Single and paired replacements in a minibinder against YbaK

The target is the bacterial Cys-tRNA(Pro)/Cys-tRNA(Cys) deacylase YbaK.

Target sequence: MGAKALGVDEHEVIKTLVMEDERKAPLIILMHGDREVSTKNLARFLGVKTVHPCDPKIAEKYTGYKVGGTSPFGTKKTMPIYMEETIAALPRILINAGSRGLLAEMPPSELIRVLHPISVKVGVSP

Starting binder sequence: MKKLKKKLKSFLKKAEKTLSKKQRKAIKELLEQIFKALDDGGKVFVIDLQLKKDDDGNPVLVIDVEIIQ

Modelled complex:
């Protein structure tokens, strides 16, 4: 929807997903819009037993953003940020800026400079 | 940092007729973080900010940065 409306590849639209492990330790994973996160592979990478999406109300509490407007920038709680490695190779990305229907377009280098995400390879086709 | 804050204020004033108060607050917070990271890097840069709309009329903030030193 968003990617088609902009005339851009959904691969360049970046989802901000709030996850937690079995101990309720939260994290953020940044993923291409046209890919899903392998929670099995992410758990293996992290060395934890399970990883699953946070309950939406808990995600809102941690980030300070409403669902649909989740941004990795300026979250209320500091959480480790993981980023699918292929995002760094894009010429530009579109990511939610903290309000529903509001996107920011930037080179991935600016996201990396601000957030220092940890590279992962956990994206899978739906 | 003072020049970046002035640029932000000018940009947000121009955006008042296009963006809601909530949207301007979110953009302000995002840009302040980007500006701080750039300023902390100690390099000279040019930053350009544009506001575009997608085909559905939703706002898109375009951030373009060039490091020149």
């Amino acid at each position: 929807m968003g990617a088609k409306a902009l005339g851009v590849d959904e691969h360049e639209v970046i989802k901000t997903l709030v996850m937690e492990d079995e101990r309720k330790a939260p994290l953020i994973i940044l993923m291409h819009g046209d890919r899903e996160v392998s929670t099995k592979n992410l758990a293996r990478f992290l060395g934890v037993k399970t990883v699953h999406p946070c309950d939406p109300k808990i995600a809102e509490k941690y980030t300070g953003y409403k669902v649909g407007g989740t941004s990795p920038f300026g979250t209320k709680k500091t959480m480790p940020i993981y980023m699918e490695e292929t995002i760094a190779a894009l010429p530009r990305i579109l990511i939610n800026a903290g309000s529903r229907g509001l996107l920011a377009e930037m080179p991935p280098s600016e996201l990396i400079r601000v957030l220092h995400p940890i590279s992962v390879k956990v994206g899978v086709s739906p | 940092m003072k020049k970046l804050k002035k640029k932000l204020k000018s940009f947000l004033k121009k955006a008042e007729k296009t963006l809601s108060k909530k949207q301007r607050k979110a953009i302000k917070e995002l840009l302040e973080q980007i500006f701080k990271a750039l300023d902390d890097g100690g390099k000279v840069f040019v930053i350009d900010l544009q506001l575009k709309k997608d085909d559905d009329g939703n706002p898109v903030l375009v951030i373009d940065v060039e490091i020149i030193q």

All structures and binding outcomes here are computer predictions, not measurements.

The first trial, D39A, gave weaker computed binding to the target. The binder's Asp39 sat in its second helix and had no lasting contact with YbaK, and neither did the alanine. The contacts did not explain the loss, and the starting design remained the parent sequence.

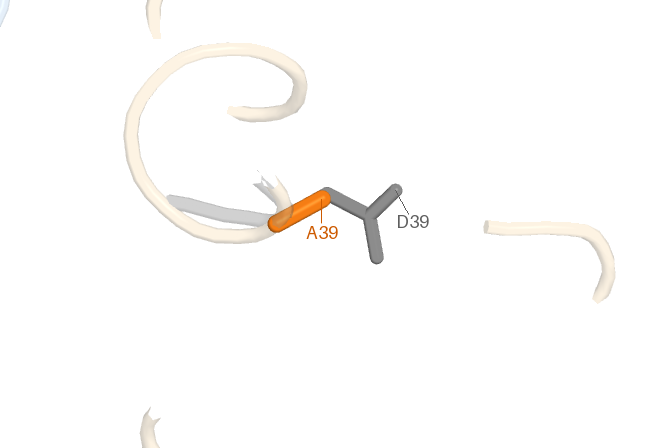
D39A, with no target residue near enough to draw; close-ups show the old side chain in gray, the new one in orange and target residues in blue. The close-ups each come from a single predicted structure, whose polar contacts are dashed; some don't hold up in repeat predictions, and the text doesn't count them.

In trial 2, the S20T and A37T variant was predicted to bind less tightly than the parent sequence. Binder position 20, in a loop, stayed clear of the target. Ala37, in the second helix, had rested against Arg113 and Val114 on a target helix. Threonine kept the Val114 contact and hydrogen-bonded to Arg113 instead of packing against it. A branched side chain may suit this spot poorly, though the two replacements could not be separated.

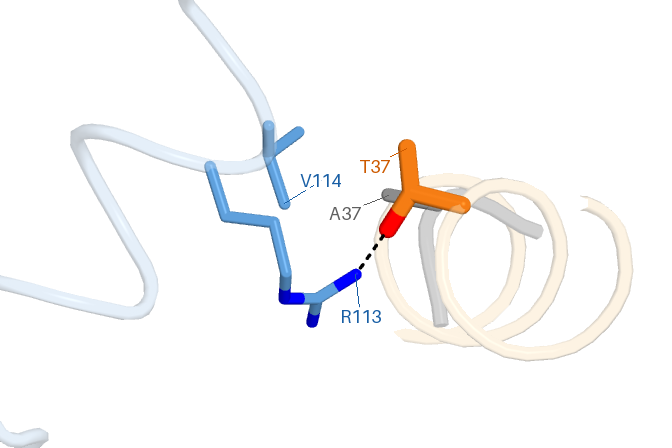
A37T beside target Arg113 and Val114.

Trial 3 paired A37T with V65I, and the prediction classed the mutant as affinity-reducing. This time the binder's Thr37 touched only Val114, losing Arg113. On the binder's second strand, Ile65 lay against target Glu110 as valine had. Either replacement could have been responsible.

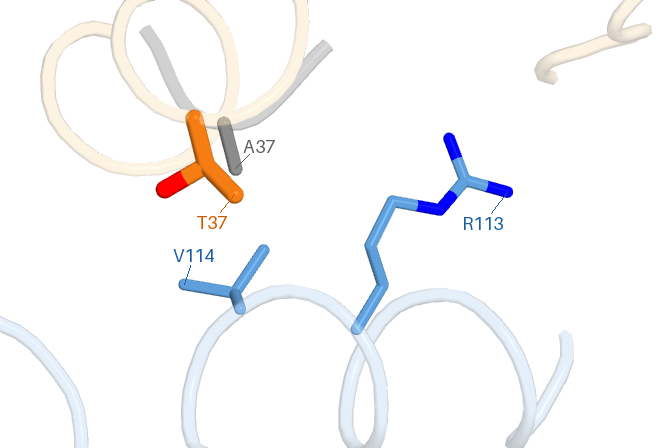
A37T with target Arg113 and Val114.

For A37G alone, in trial 4, the computed binding was weaker. The binder's backbone at positions 34 and 37 formed hydrogen bonds to target Arg113, but the alanine's packing was gone, and binder Ile34 lost contact with Val114. Glycine also tends to destabilize helices. Together with the threonine variants, this suggested that a small, helix-friendly methyl group fitted best here.

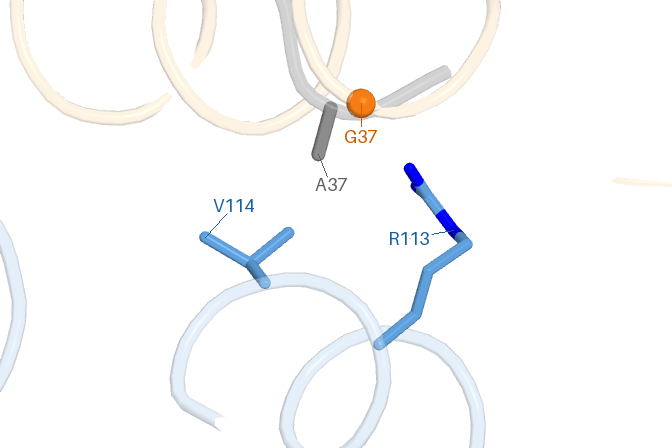
A37G next to target Arg113 and Val114.

In trial 5, the P59L and V62E variant was expected to bind less tightly than the parent sequence. Both positions lay on the binder's second strand, which paired with the target strand around Leu103 and Glu105. Leu59 gave up proline's contact with target Leu102, kept the backbone hydrogen bond to Leu103 and added one to Gly101. Val62 had lain against target Glu105, so glutamate put two negative charges close together. That repulsion was a plausible cause, although it was not tested alone.

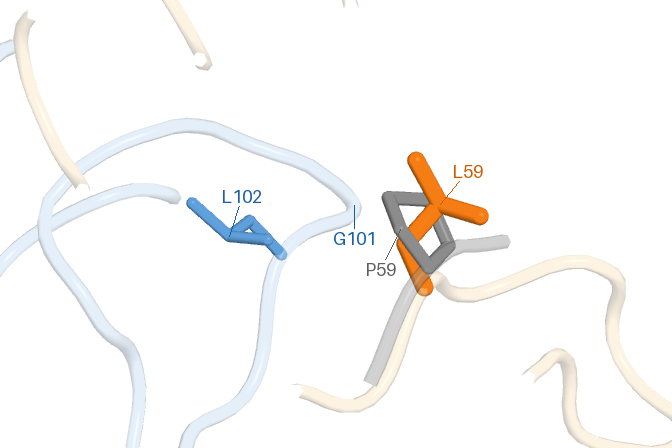
P59L near target Gly101 and Leu102.

Trial 6, Q33F, came out as strongly affinity-reducing in the prediction. From the second helix, the binder's Gln33 had touched target Phe73 and hydrogen-bonded to the backbone of Gly74. Phenylalanine cannot make that side-chain bond, but the variant could not be placed reliably on the target, so there were no new contacts to explain the size of the drop.

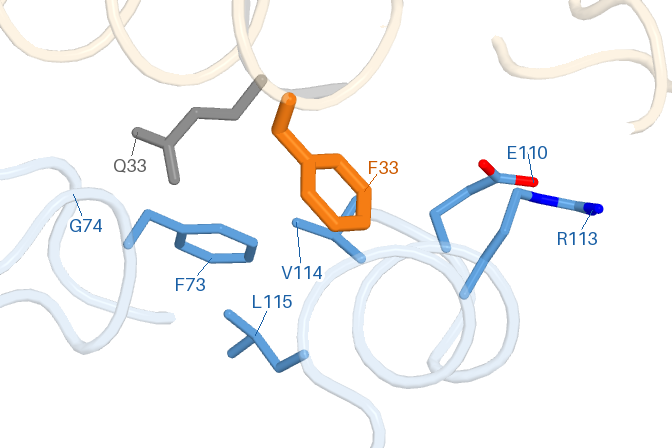
Q33F overlaid on the parent's pose, with target Phe73, Gly74, Arg113 and Val114.

With A26V and L31Y in trial 7, computed binding was much weaker, and again no trustworthy complex emerged. The binder's Ala26 had sat against Gly98 in a target loop, where valine might have been too bulky. Leu31, on the same binder helix, had no regular target contact, so tyrosine might instead have disturbed the binder's own fold.

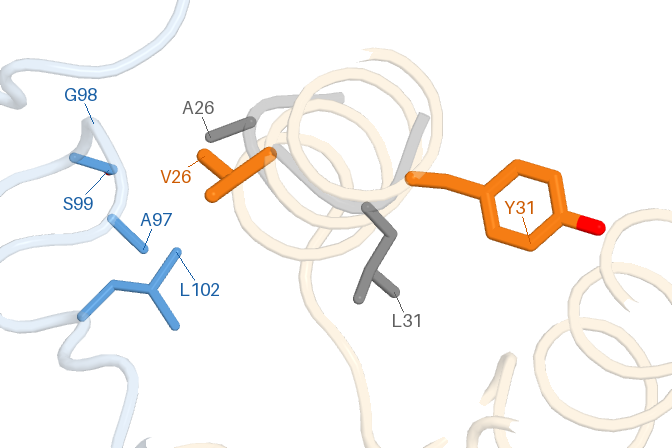
A26V and L31Y overlaid on the parent's pose, with target Ala97, Gly98, Ser99 and Leu102.

In trial 8, the V65A variant was predicted to bind less tightly than the parent sequence. The binder's Val65 had leaned on target Glu110, whereas alanine only grazed it. The shorter side chain probably left a gap, and alanine is also a poorer strand former than valine.

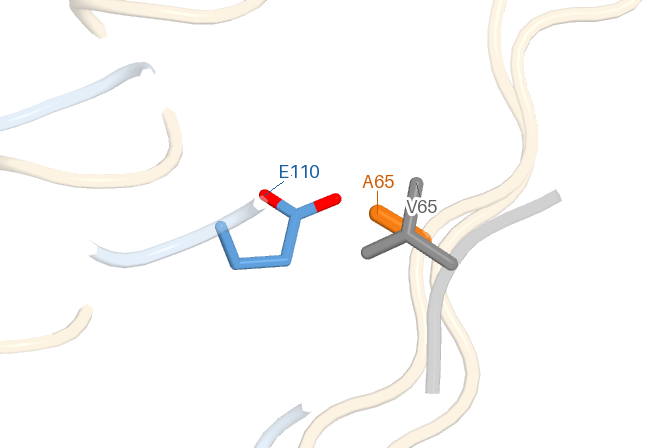
V65A beside target Glu110.

Trial 9, I34Y, was classed as strongly affinity-reducing by the prediction. The binder's Ile34 had packed against target Val114. Tyrosine kept that contact and also reached Glu110, packing against it and forming a hydrogen bond. However, binder Ala37 and Leu38 both lost target Arg113. The large ring may have shifted the helix, at a cost the new bond could not repay.

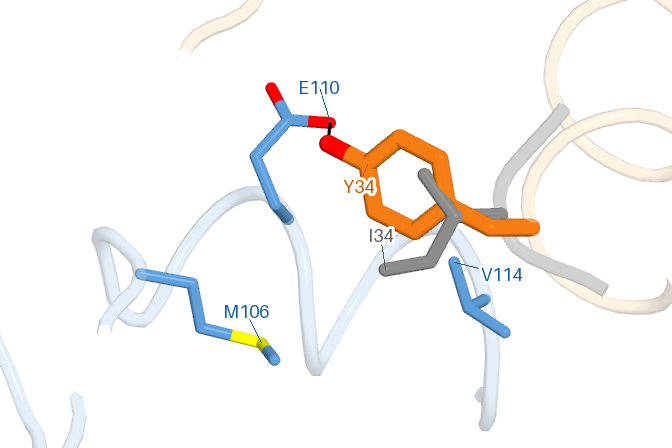
I34Y among target Met106, Glu110 and Val114.

Trial 10 combined K22D and G41M, and the computed binding was tighter. The binder's Lys22 had only brushed target Ser99, and aspartate made no persistent contact. At the far end of the same helix, Gly41 had offered the target nothing, while methionine lay against Arg113, whose long side chain can support nonpolar packing. Binder Ile34 also gained target Met106, and binder Asp54 and Val60 picked up target Ala5 and Leu6, respectively. Met41 was the more visible explanation, but neither replacement was tested alone. Both were carried into the new parent sequence.

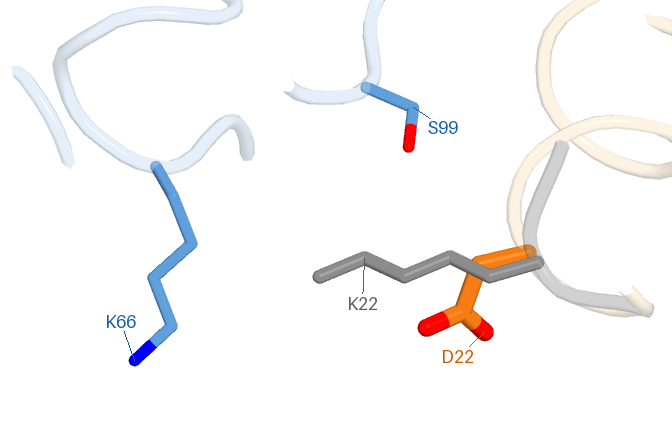
K22D near target Lys66 and Ser99.

Trial 11 put Q33F into this background, and the variant was predicted to bind about as tightly as the parent sequence. The ring gave up glutamine's hydrogen bond but nestled among target Phe73, Gly74, Val114 and Leu115. Meanwhile, binder Ile34 traded target Met106 for Phe73, and binder Ala37 lost Arg113. Gains and losses may have cancelled, and the replacement was not kept. The contrast with trial 6 showed how much an outcome could depend on the surrounding sequence.

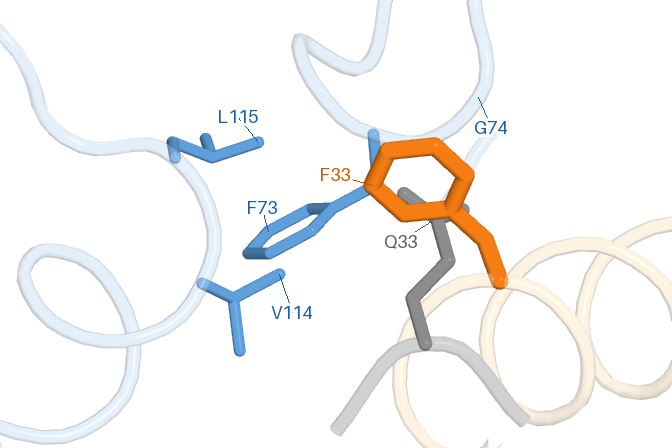
Q33F among target Phe73, Gly74, Val114 and Leu115.

In trial 12, the prediction classed P59N as affinity-enhancing. The binder's Asn59 lost proline's packing against target Leu102 but made backbone hydrogen bonds to both Gly101 and Leu103. Proline has no backbone NH, so removing it probably let the strand pairing extend. Leucine had made the same bonds in trial 5, where V62E may have masked any benefit. Binder Gln23 also gained hydrogen bonds to the backbone of target Arg100 and Gly101, while binder Asp54 and Asp55 lost contacts near the target's N-terminus. P59N joined the parent sequence.

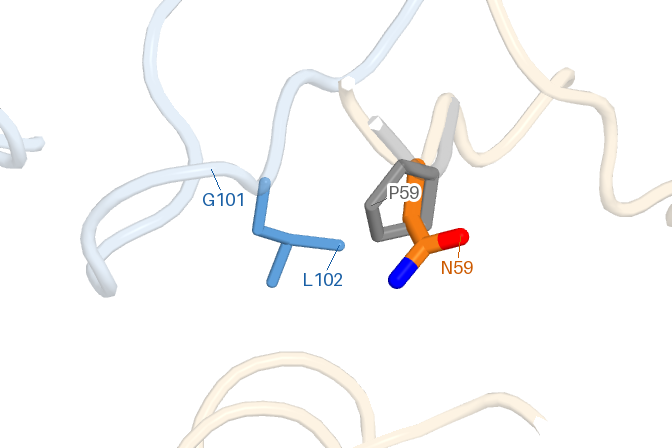
P59N beside target Gly101 and Leu102.

Computed binding was weaker for V65I on its own, in trial 13. Isoleucine touched target Glu110 just as valine had, but binder Ala37 lost Arg113, while binder Leu30 gained target Ala97. The extra carbon may have nudged the binder out of position. Since alanine had also fared worse, valine seemed to be about the size this site accommodated.

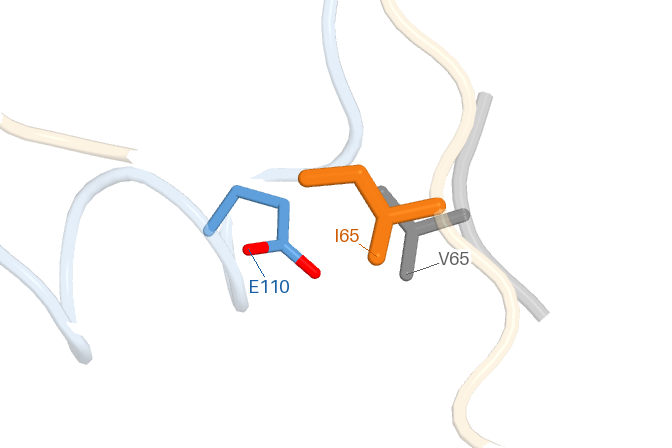
V65I against target Glu110.

In trial 14, the K52R and V65I variant was expected to bind less tightly than the parent sequence. Lys52, on the binder's first strand, had formed a salt bridge with target Glu105, and arginine preserved it. The other contacts shifted as they had with V65I alone, which pointed to isoleucine as the likely cause.

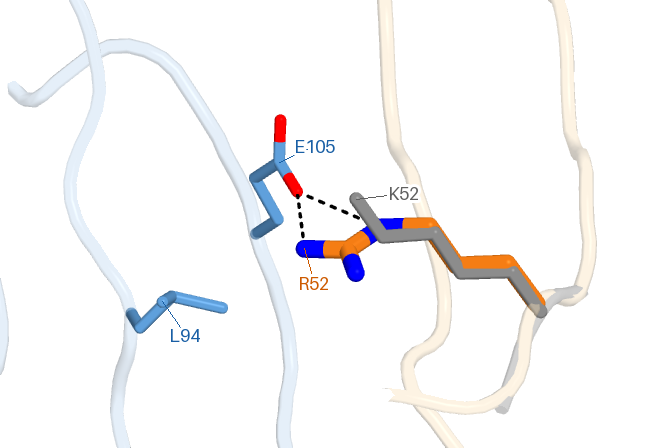
K52R near target Leu94 and Glu105.

Trial 15, Q33F with I34M, was affinity-neutral in the prediction. The binder's Phe33 again spread from target Phe73 to Gly74, Val114 and Leu115. Met34 kept target Val114 and touched Phe73 in place of Met106, while binder Ala37 lost Arg113. Flexible methionine seemed easier to accommodate than the rigid tyrosine tried earlier, though the background differed. Neither replacement was kept.

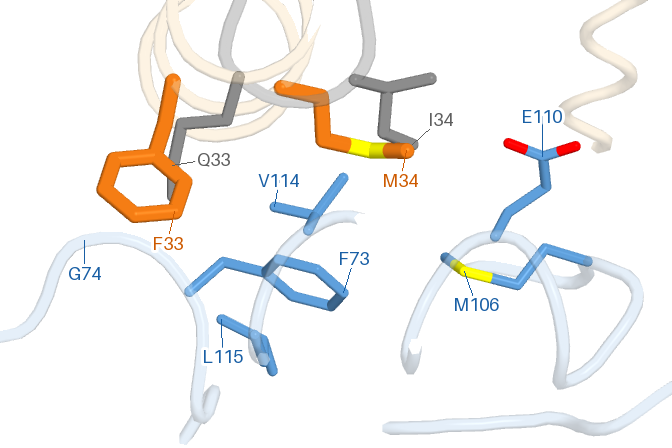
Q33F and I34M with target Phe73, Gly74, Met106, Val114 and Leu115.

For K43Y, in trial 16, the computed binding was weaker. Lys43, in a binder loop, had no stable contact with the target. Tyrosine reached target Arg113, but binder Ala37 lost its own contact with that residue. The ring may have drawn the arginine away, although Ala37 had lost the same contact in the neutral trials 11 and 15, so this was at best a partial explanation.

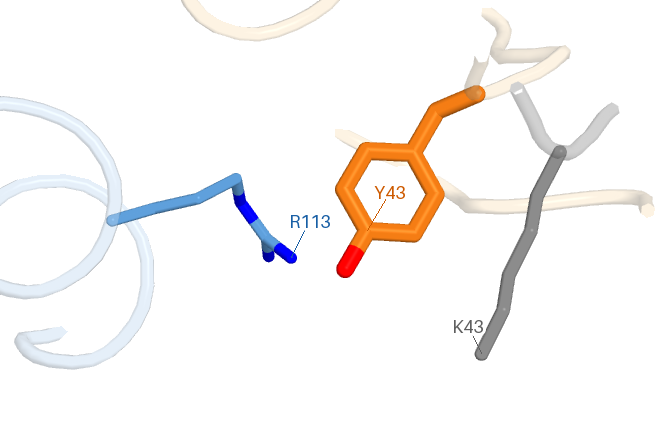
K43Y beside target Arg113.

Trial 17 tested K52R alone, and the variant was predicted to bind about as tightly as the parent sequence. Either positive side chain on the binder could form the salt bridge to target Glu105. This supported attributing the loss in trial 14 to V65I, and lysine stayed.

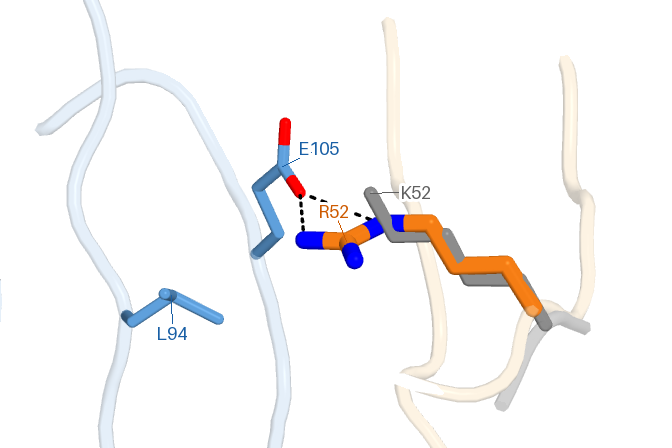
K52R with target Leu94 and Glu105.

In trial 18, the prediction classed the I63K and I67Q mutant as strongly affinity-reducing. The binder's Ile63 had packed against target Met106, with its backbone bonded to Glu105 and Arg92. Lysine formed a salt bridge with Glu110 and a hydrogen bond to the Glu105 backbone, but the Met106 packing and the Arg92 bond disappeared. Further along the strand, Gln67 lost isoleucine's faint contact with target Arg113. Binder Ile34 and Leu38 also came away from Val114 and Arg113, respectively. Placing a charge in a nonpolar site was the likelier problem, though it was not isolated.

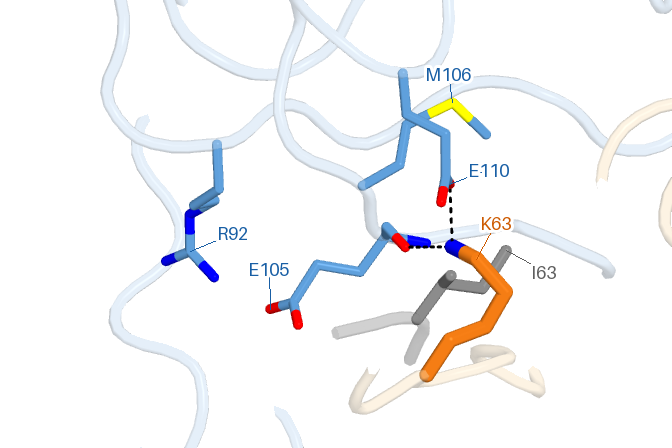
I63K among target Arg92, Glu105, Met106 and Glu110.

Computed binding was essentially unaltered for D55K, in trial 19. In this parent sequence, the binder's loop residue Asp55 no longer held a contact with the target, and lysine made none. That probably explained why reversing the charge mattered so little. The replacement was not kept.

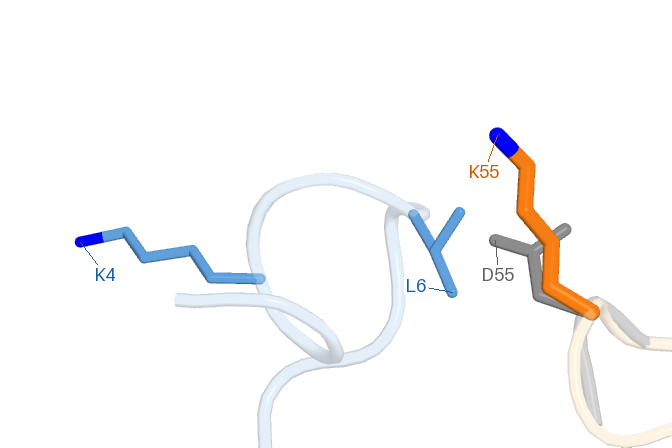
D55K near target Lys4 and Leu6.

The best design overall was the one from trial 12, carrying K22D, G41M and P59N. It was predicted to bind far better than the starting design, with a confidently modelled interface.

Final binder sequence: MKKLKKKLKSFLKKAEKTLSKDQRKAIKELLEQIFKALDDMGKVFVIDLQLKKDDDGNNVLVIDVEIIQ

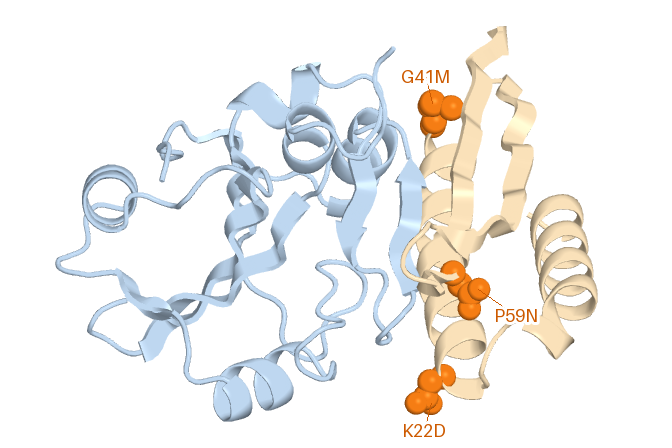
The whole final complex, with the target in pale blue, the binder in pale orange and the side chains that differ from the start as orange spheres.

Taken together, the predictions favored a binder that paired one strand with the target and laid a helix alongside. On the strand, binder Asn59, Leu61 and Ile63 made backbone hydrogen bonds to target Gly101, Leu103 and Glu105, and asparagine was preferred to proline at position 59. Nonpolar side chains appeared to suit position 62 against Glu105 and position 63 against Met106, while valine at 65 did better against Glu110 than either alanine or isoleucine. Lysine or arginine at binder position 52 could pair with Glu105, and binder Asp64 formed a salt bridge with target Arg92.

Along the helix, the favored design had Gln23 bonded to the backbone of target Arg100 and Gly101, a small Ala26 against Gly98, Ile27 against Leu102 and Leu30 against Phe73. Binder position 34 suited a medium-sized nonpolar residue facing Val114, and position 37 suited alanine against Arg113 and Val114, with Leu38 also on Arg113. Aspartate at 22 and methionine at 41 were favored as a pair, although neither was among the main contacts of the final model.

The predictions argued against tyrosine at binder positions 34 and 43 and glycine at 37. Less certainly, because they were only tried in pairs, they disfavored valine at 26 or tyrosine at 31, threonine at 37, a negative charge at 62 and lysine at 63. Phenylalanine at 33 was neutral at best. Several variants gained a hydrogen bond or salt bridge and still had weaker predicted binding, so a new polar contact was generally not worth disturbing the packing already in place.